# A Nanobody on the Helical Face of the Toxin RelE

An arginine set among nonpolar helix residues gives this site its character: a binder must cover a greasy surface and also answer a positive charge. The target was RelE, an addiction module toxin from Alphaproteobacteria, the toxin half of a toxin–antitoxin pair. The binder was a nanobody. Every structure and every outcome described here was computed, and none was measured in an experiment.

Target, RelE: MPEVVFGPAARVEIAEAAAWYEARRAGLGEAFVAEIDHIVGRMKSNSRQFPVLHRGIRRALLRHFPYGLFFLIHPDVIHVLACFHSSRDPRGWRERG

Starting binder: QVQLVESGGGVVQPGRSLRLSCAASGSLSGFITIGWYRQAPGKQRELVASIFIDVGLINYADSVKGRFTISRDNSKNTMYLQMNSLKPEDTAVYYCYAQPELTPESGRLKMYFYWGQGTQVTVSS

Co-folded model of the target and the binder:
């Protein structure tokens, strides 16, 4: 089973978004992270189910939040590079890969 | 299990300063983010300032840049918010918060949000 590793930029982005949602309503930030956790499970089961967008970087879209996880697949590791709001400039994650 | 307790709030005149403290009942090592939110009457909670501990990044809301400074003392498990040049618009309940590190152990992420009880800051002439 591949290990999923969150890069430092992705960790910051997830924490910022989760805190923002939790400040809106108690429990909403926890729900945001729970969707990410669900996607991590899907990545471990079948990472190739998510479409490639740029130079091997794949995107997994959250269902109930306008965010995407951007990641690369390596032999024993899935490296999550970014967690971007759908309206954010894609150059920010394209340059990480 | 971490409990956060704010102190240092009060009533001050515009242009004055206050220093808020947030004491943690346990170690803040292993947390990714600590910081301050505030909520004015009739408004939603908004970010004031945050520290991303392991990355060393500090973030401020535009409305407080240049006036407020967030800091921490690791030896005391305490963080501070120095609030200078206070304005009536800064009147709010100030909450400290903390987020534990993201750990995808056993295919599950857990993130708990720890919030203090809040401390009132009132800026009025």

Residues are numbered sequentially along each chain shown. The arginine is the target's R11, and its helix also carries V12, I14, A15, A18, A19 and E22. In the starting model, the binder's E101 formed a salt bridge with R11, F52 covered V12 and E16, F113 sat against A18 and A19, and L109 reached F6, V33, I36 and D37. Each design below was compared with the baseline, the best design so far, which was replaced only when a new design was predicted to bind better.

## CDR3 at the D37 end

The first design carried L109M, in CDR3. The predicted effect on binding, judged against the baseline, was a reduction. In the baseline, L109 packed against the target's F6, V33, I36 and D37, and its backbone hydrogen-bonded to D37. The model gave no reliable placement for M109, so its new contacts are unknown. Both side chains are nonpolar, so the likelier cause is the change from a compact, branched shape to a long, flexible one.

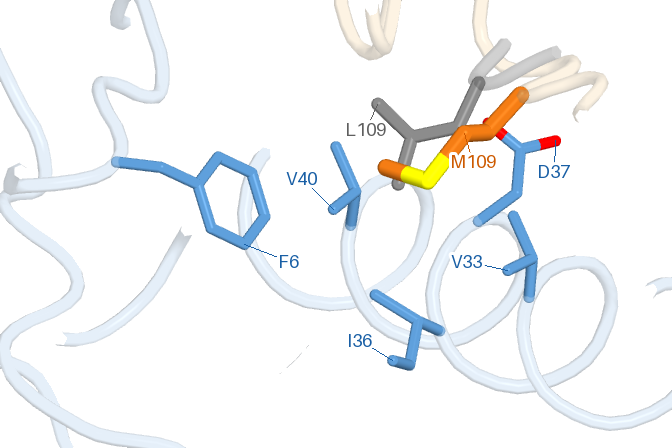
Close-up of L109M with the target's F6, V33, I36, D37 and V40; the old side chain is gray, the new one orange and the target's residues blue. Each close-up shows one of several predicted models, with close polar atoms joined by dashes; the description keeps to bonds found in a majority of the models.

The next design carried G107R, two positions earlier in the loop. With this mutation applied, binding was presumably maintained, and the baseline stood. G107 had only grazed the target's D37 and K44. R107 packed against D37 and formed a salt bridge with it, but also brought a second positive charge close to K44. The binder shifted as well: Y112 gained contacts with E30 and V33, while L109 lost F6 and I36 and R45 lost its backbone hydrogen bond to R24. The gains and losses plausibly offset each other.

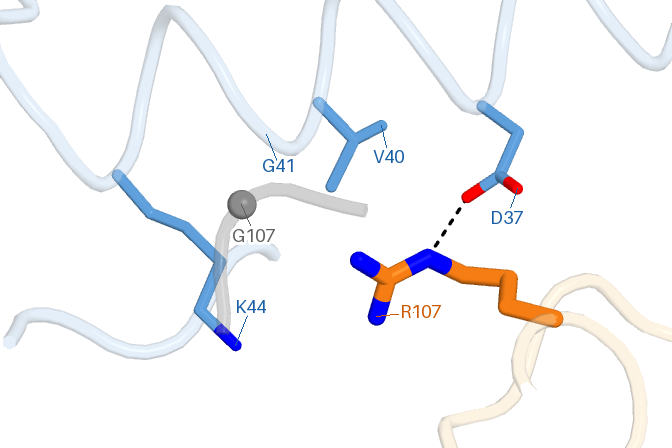
Close-up of G107R, with the old binder laid onto the new pose, and the target's D37, V40, G41 and K44.

## The CDR3 leucine at I14

L102P replaced a CDR3 leucine with proline. For the binder carrying it, association with the target was predicted to be strongly disfavored relative to the baseline, which was kept. L102 had packed on the target's I14. No trustworthy pose was obtained for P102. Proline is smaller and its ring restricts the backbone, so it may have both reduced the nonpolar contact and disturbed the loop.

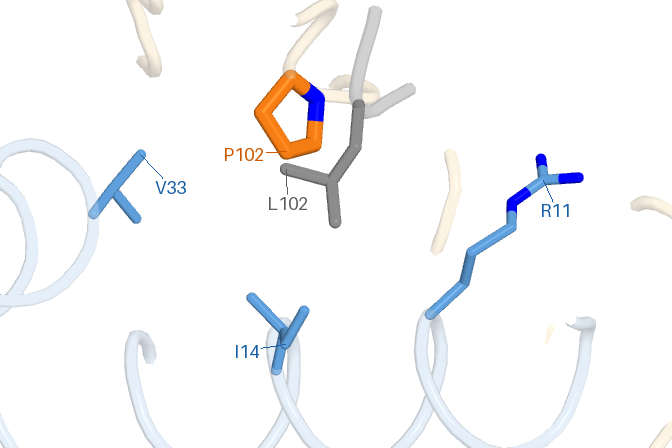
Close-up of L102P with the target's R11, I14 and V33.

## The phenylalanine against A18 and A19

F113Y changed a CDR3 phenylalanine to tyrosine. Once it was applied, binding was predicted to go down, and the baseline stayed. F113 had packed on the target's A18, A19, E22 and G29. How Y113 would sit was left unresolved by the model. The ring was retained, so the probable cost was the added polar hydroxyl in a largely nonpolar contact.

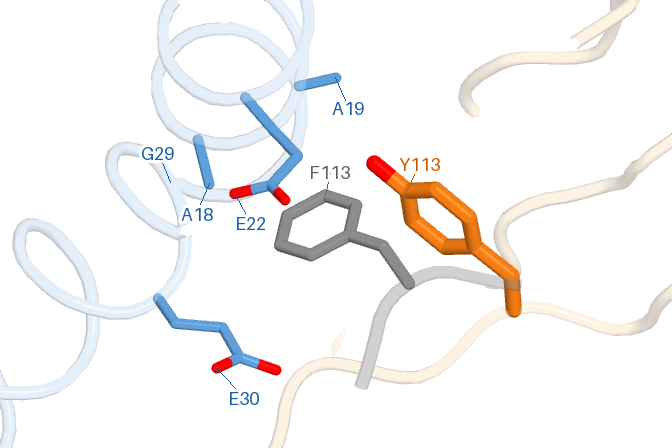
Close-up of F113Y with the target's A18, A19, E22, G29 and E30.

F113W tested a larger aromatic at the same position. When it was applied, contact with the target was expected to weaken greatly, so F113 was kept. The contacts at stake were the same four, and W113 could not be placed with confidence either. Tryptophan is bulkier than phenylalanine, and this site may not have had room for it. Taken together, the two mutations suggest that an aromatic ring alone was not enough.

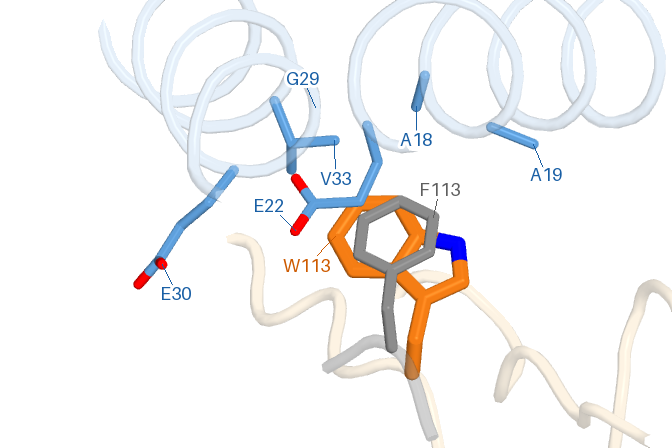
Close-up of F113W with the target's A18, A19, E22, G29, E30 and V33.

## Charge beside D37 and K44

G107D returned to the glycine, now with a negative charge. With this mutation made, binding would probably be compromised, and the baseline was unchanged. G107 had made only slight contact with the target's D37 and K44. The pose of D107 was uncertain, but an aspartate here could repel D37, whereas the arginine tried earlier had paired with it.

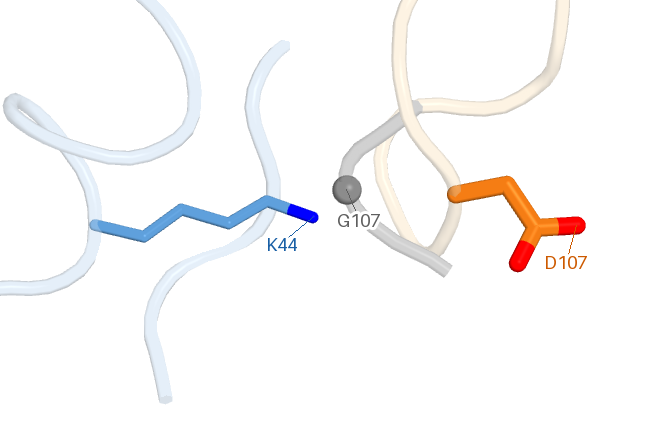
Close-up of G107D, with the variant laid onto the earlier design's pose, and the target's K44.

## The CDR2 phenylalanine at V12 and E16

F52V shortened the main CDR2 contact residue. The predicted effect on binding, judged against the baseline, was a large reduction, and F52 stayed. F52 had packed on the target's V12 and E16. No dependable position was found for V52, but valine is much smaller than phenylalanine and would be expected to cover less of both residues.

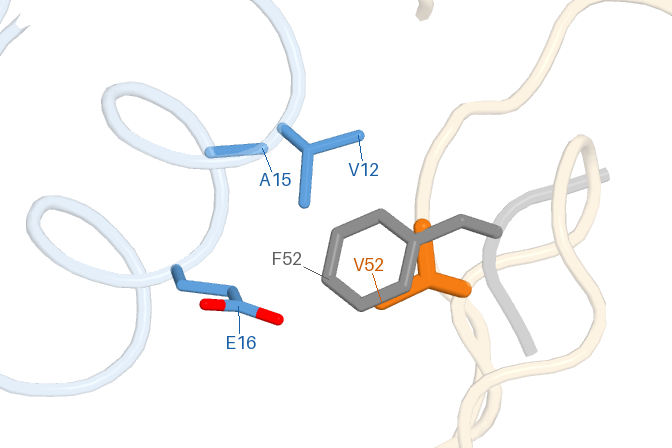
Close-up of F52V with the target's V12, A15 and E16.

F52L tried a larger aliphatic side chain there. With it applied, binding was again presumably much reduced, and the mutation was not carried forward. The same V12 and E16 contacts were at risk, and the model was unsure of L52 too. Leucine is nonpolar but lacks the broad ring, so greasiness alone did not appear to satisfy this position.

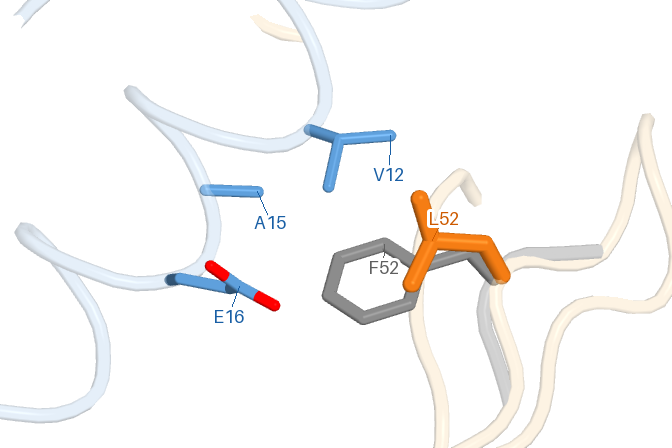
Close-up of F52L, with the variant laid onto the earlier design's pose, and the target's V12, A15 and E16.

## CDR3 from A15 to E30

Q99N shortened a CDR3 side chain by one carbon. For the binder carrying it, association with the target was predicted to be disfavored relative to the baseline, which remained in place. The side chain of Q99 had hydrogen-bonded to the backbone of the target's A15 and packed on that residue. N99 had no confidently modelled contacts. It keeps the same amide group, so its shorter reach is the likely problem.

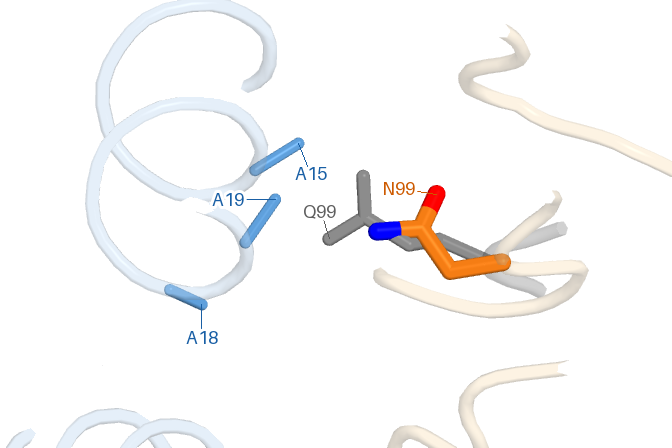
Close-up of Q99N with the target's A15, A18 and A19.

K110R exchanged one positively charged CDR3 residue for another. With it applied, binding was predicted to go up, and the design became the new baseline. K110 had made no steady contact with the target, and R110 only brushed V33. That slight touch is too little to explain the gain.

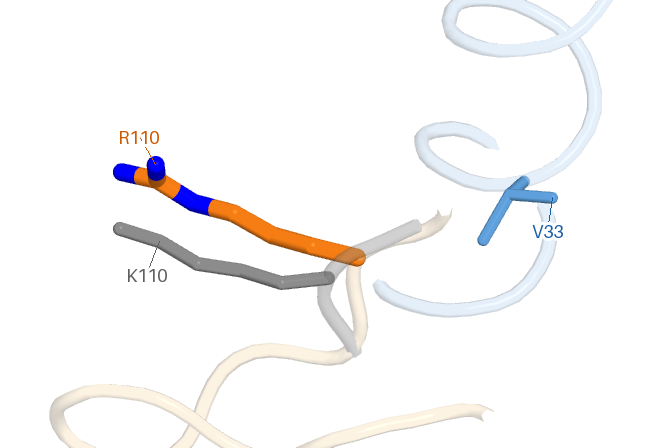
Close-up of K110R with the target's V33.

Y112R, made on the K110R baseline, put a positive charge near the target's E30. When it was applied, predicted contact with the target persisted about unchanged, so the mutation was not adopted. Both Y112 and R112 lay only at the edge of E30, and no salt bridge formed. Elsewhere, V55 in CDR2 lost its packing on V12. Opposite charges nearby evidently did not guarantee a pairing.

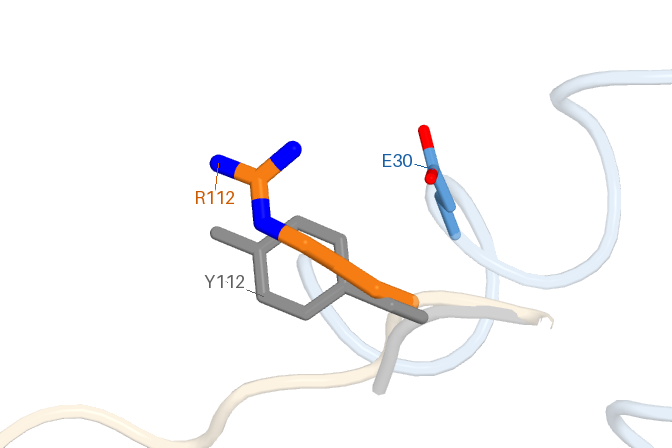
Close-up of Y112R with the target's E30.

## The CDR3 loop near K44

P104K replaced a CDR3 proline with lysine. With this mutation, binding of the binder would probably be improved, and the design became the baseline. P104 had no steady target contact. K104 came close to the target's K44, a like charge that should be unfavorable if anything. The contacts therefore do not explain the result.

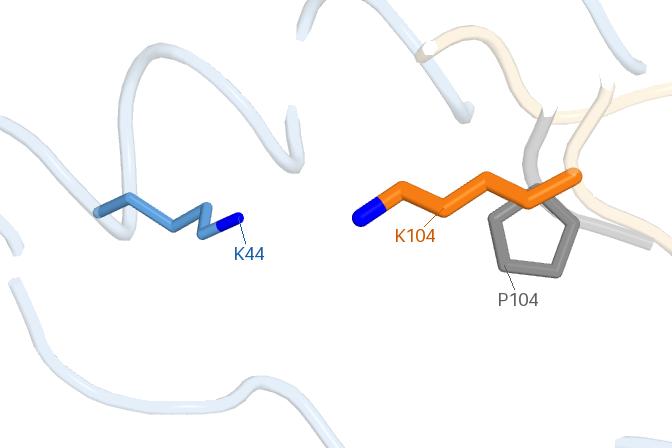
Close-up of P104K with the target's K44.

## Polar and charged contacts at A15 and R11

Q99L tested a nonpolar side chain at the glutamine position. The predicted effect on binding, judged against the baseline, was a reduction, and Q99 was retained. L99 still packed on the target's A15 and added A19, but the hydrogen bond to the A15 backbone was gone. Y37 gained one to the backbone of W20, and W115 gained packing on A23. These gains apparently did not make up for the lost polar contact.

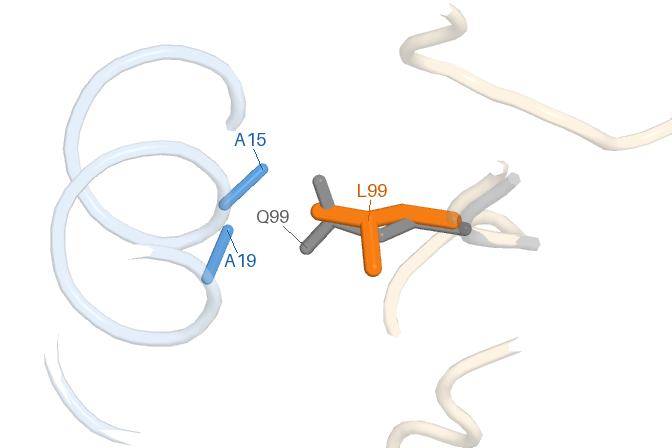
Close-up of Q99L with the target's A15 and A19.

E101D shortened the acid facing the target's R11. With it applied, binding was presumably maintained, and the baseline did not change. D101 kept the salt bridge with R11, and I32 in CDR1 gained packing on V12. Retention of the negative charge probably accounts for the similar result.

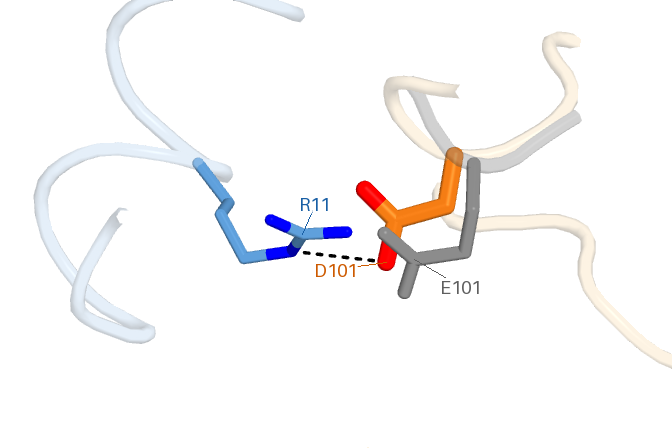
Close-up of E101D with the target's R11.

## Loop positions away from the target

P100T changed the CDR3 proline next to Q99. For the binder carrying it, association with the target was predicted to be favored over the baseline, which it replaced. Neither P100 nor T100 made steady contact with the target. W115 gained packing on A23, but the same gain had accompanied the weaker Q99L design, so it is not a convincing explanation.

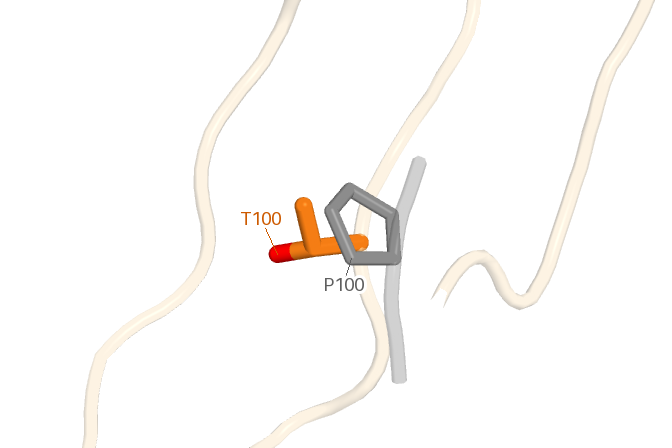
Close-up of P100T, where no target residue is close enough to be drawn.

D54E lengthened an acidic CDR2 side chain. With it applied, binding was predicted to stay flat, and the mutation was not kept. Neither D54 nor E54 had a steady target contact, and the charge was the same, which fits the lack of effect.

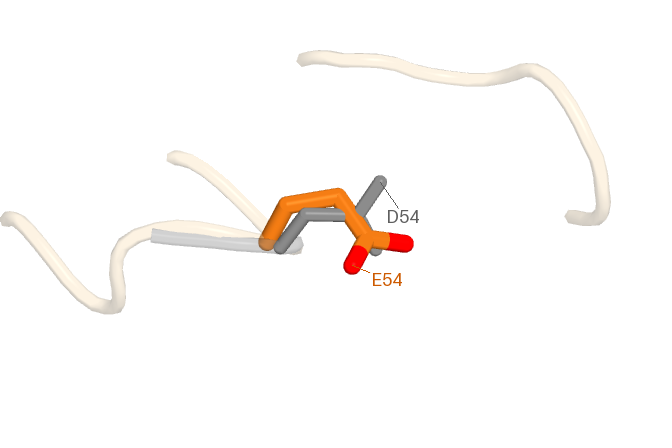
Close-up of D54E, where no target residue is close enough to be drawn.

## The finished interface

The overall best design was therefore the starting binder with K110R + P104K + P100T, predicted to bind far better than the start.

Final binder: QVQLVESGGGVVQPGRSLRLSCAASGSLSGFITIGWYRQAPGKQRELVASIFIDVGLINYADSVKGRFTISRDNSKNTMYLQMNSLKPEDTAVYYCYAQTELTKESGRLRMYFYWGQGTQVTVSS

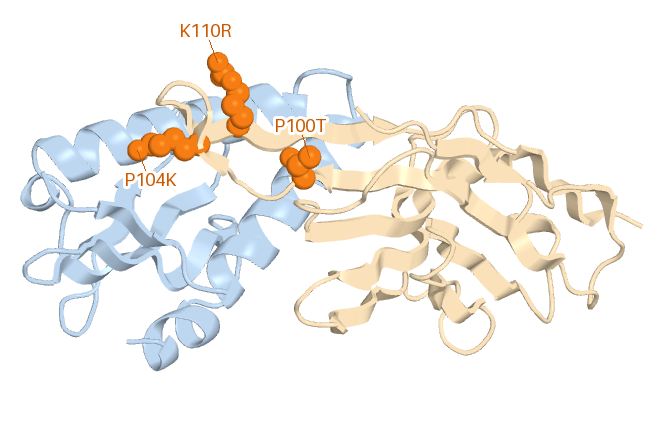
The whole final complex, with the target pale blue, the binder pale orange and the side chains that differ from the start shown as orange spheres.

Its interface was modelled with confidence. F52, Q99, E101 and F113 kept their main contacts, and L109 still held F6 and D37. L102 now packed on F6 instead of I14, R108 added a salt bridge with D37, and N59 hydrogen-bonded to E16.

## What this target wants from a binder

The predictions favor phenylalanine at 52 over V12 and E16, where smaller aliphatic residues did much worse, and phenylalanine at 113 against A18 and A19, where neither a hydroxyl nor a larger ring was tolerated. They favor leucine at 109 and 102, though only one replacement was tried at each. Position 99 needs a side chain with both the length and the polarity to reach the A15 backbone: asparagine and leucine each fell short. Position 101 needs a negative charge for R11, and either acid served.

Near D37, a negative charge at 107 is best avoided, while a positive one brought no net gain. The three adopted mutations lay at positions with little or no direct target contact, so their predicted benefits are real features of the modelling but not lessons in contact chemistry. Such positions are worth testing, with the main contact residues left in place.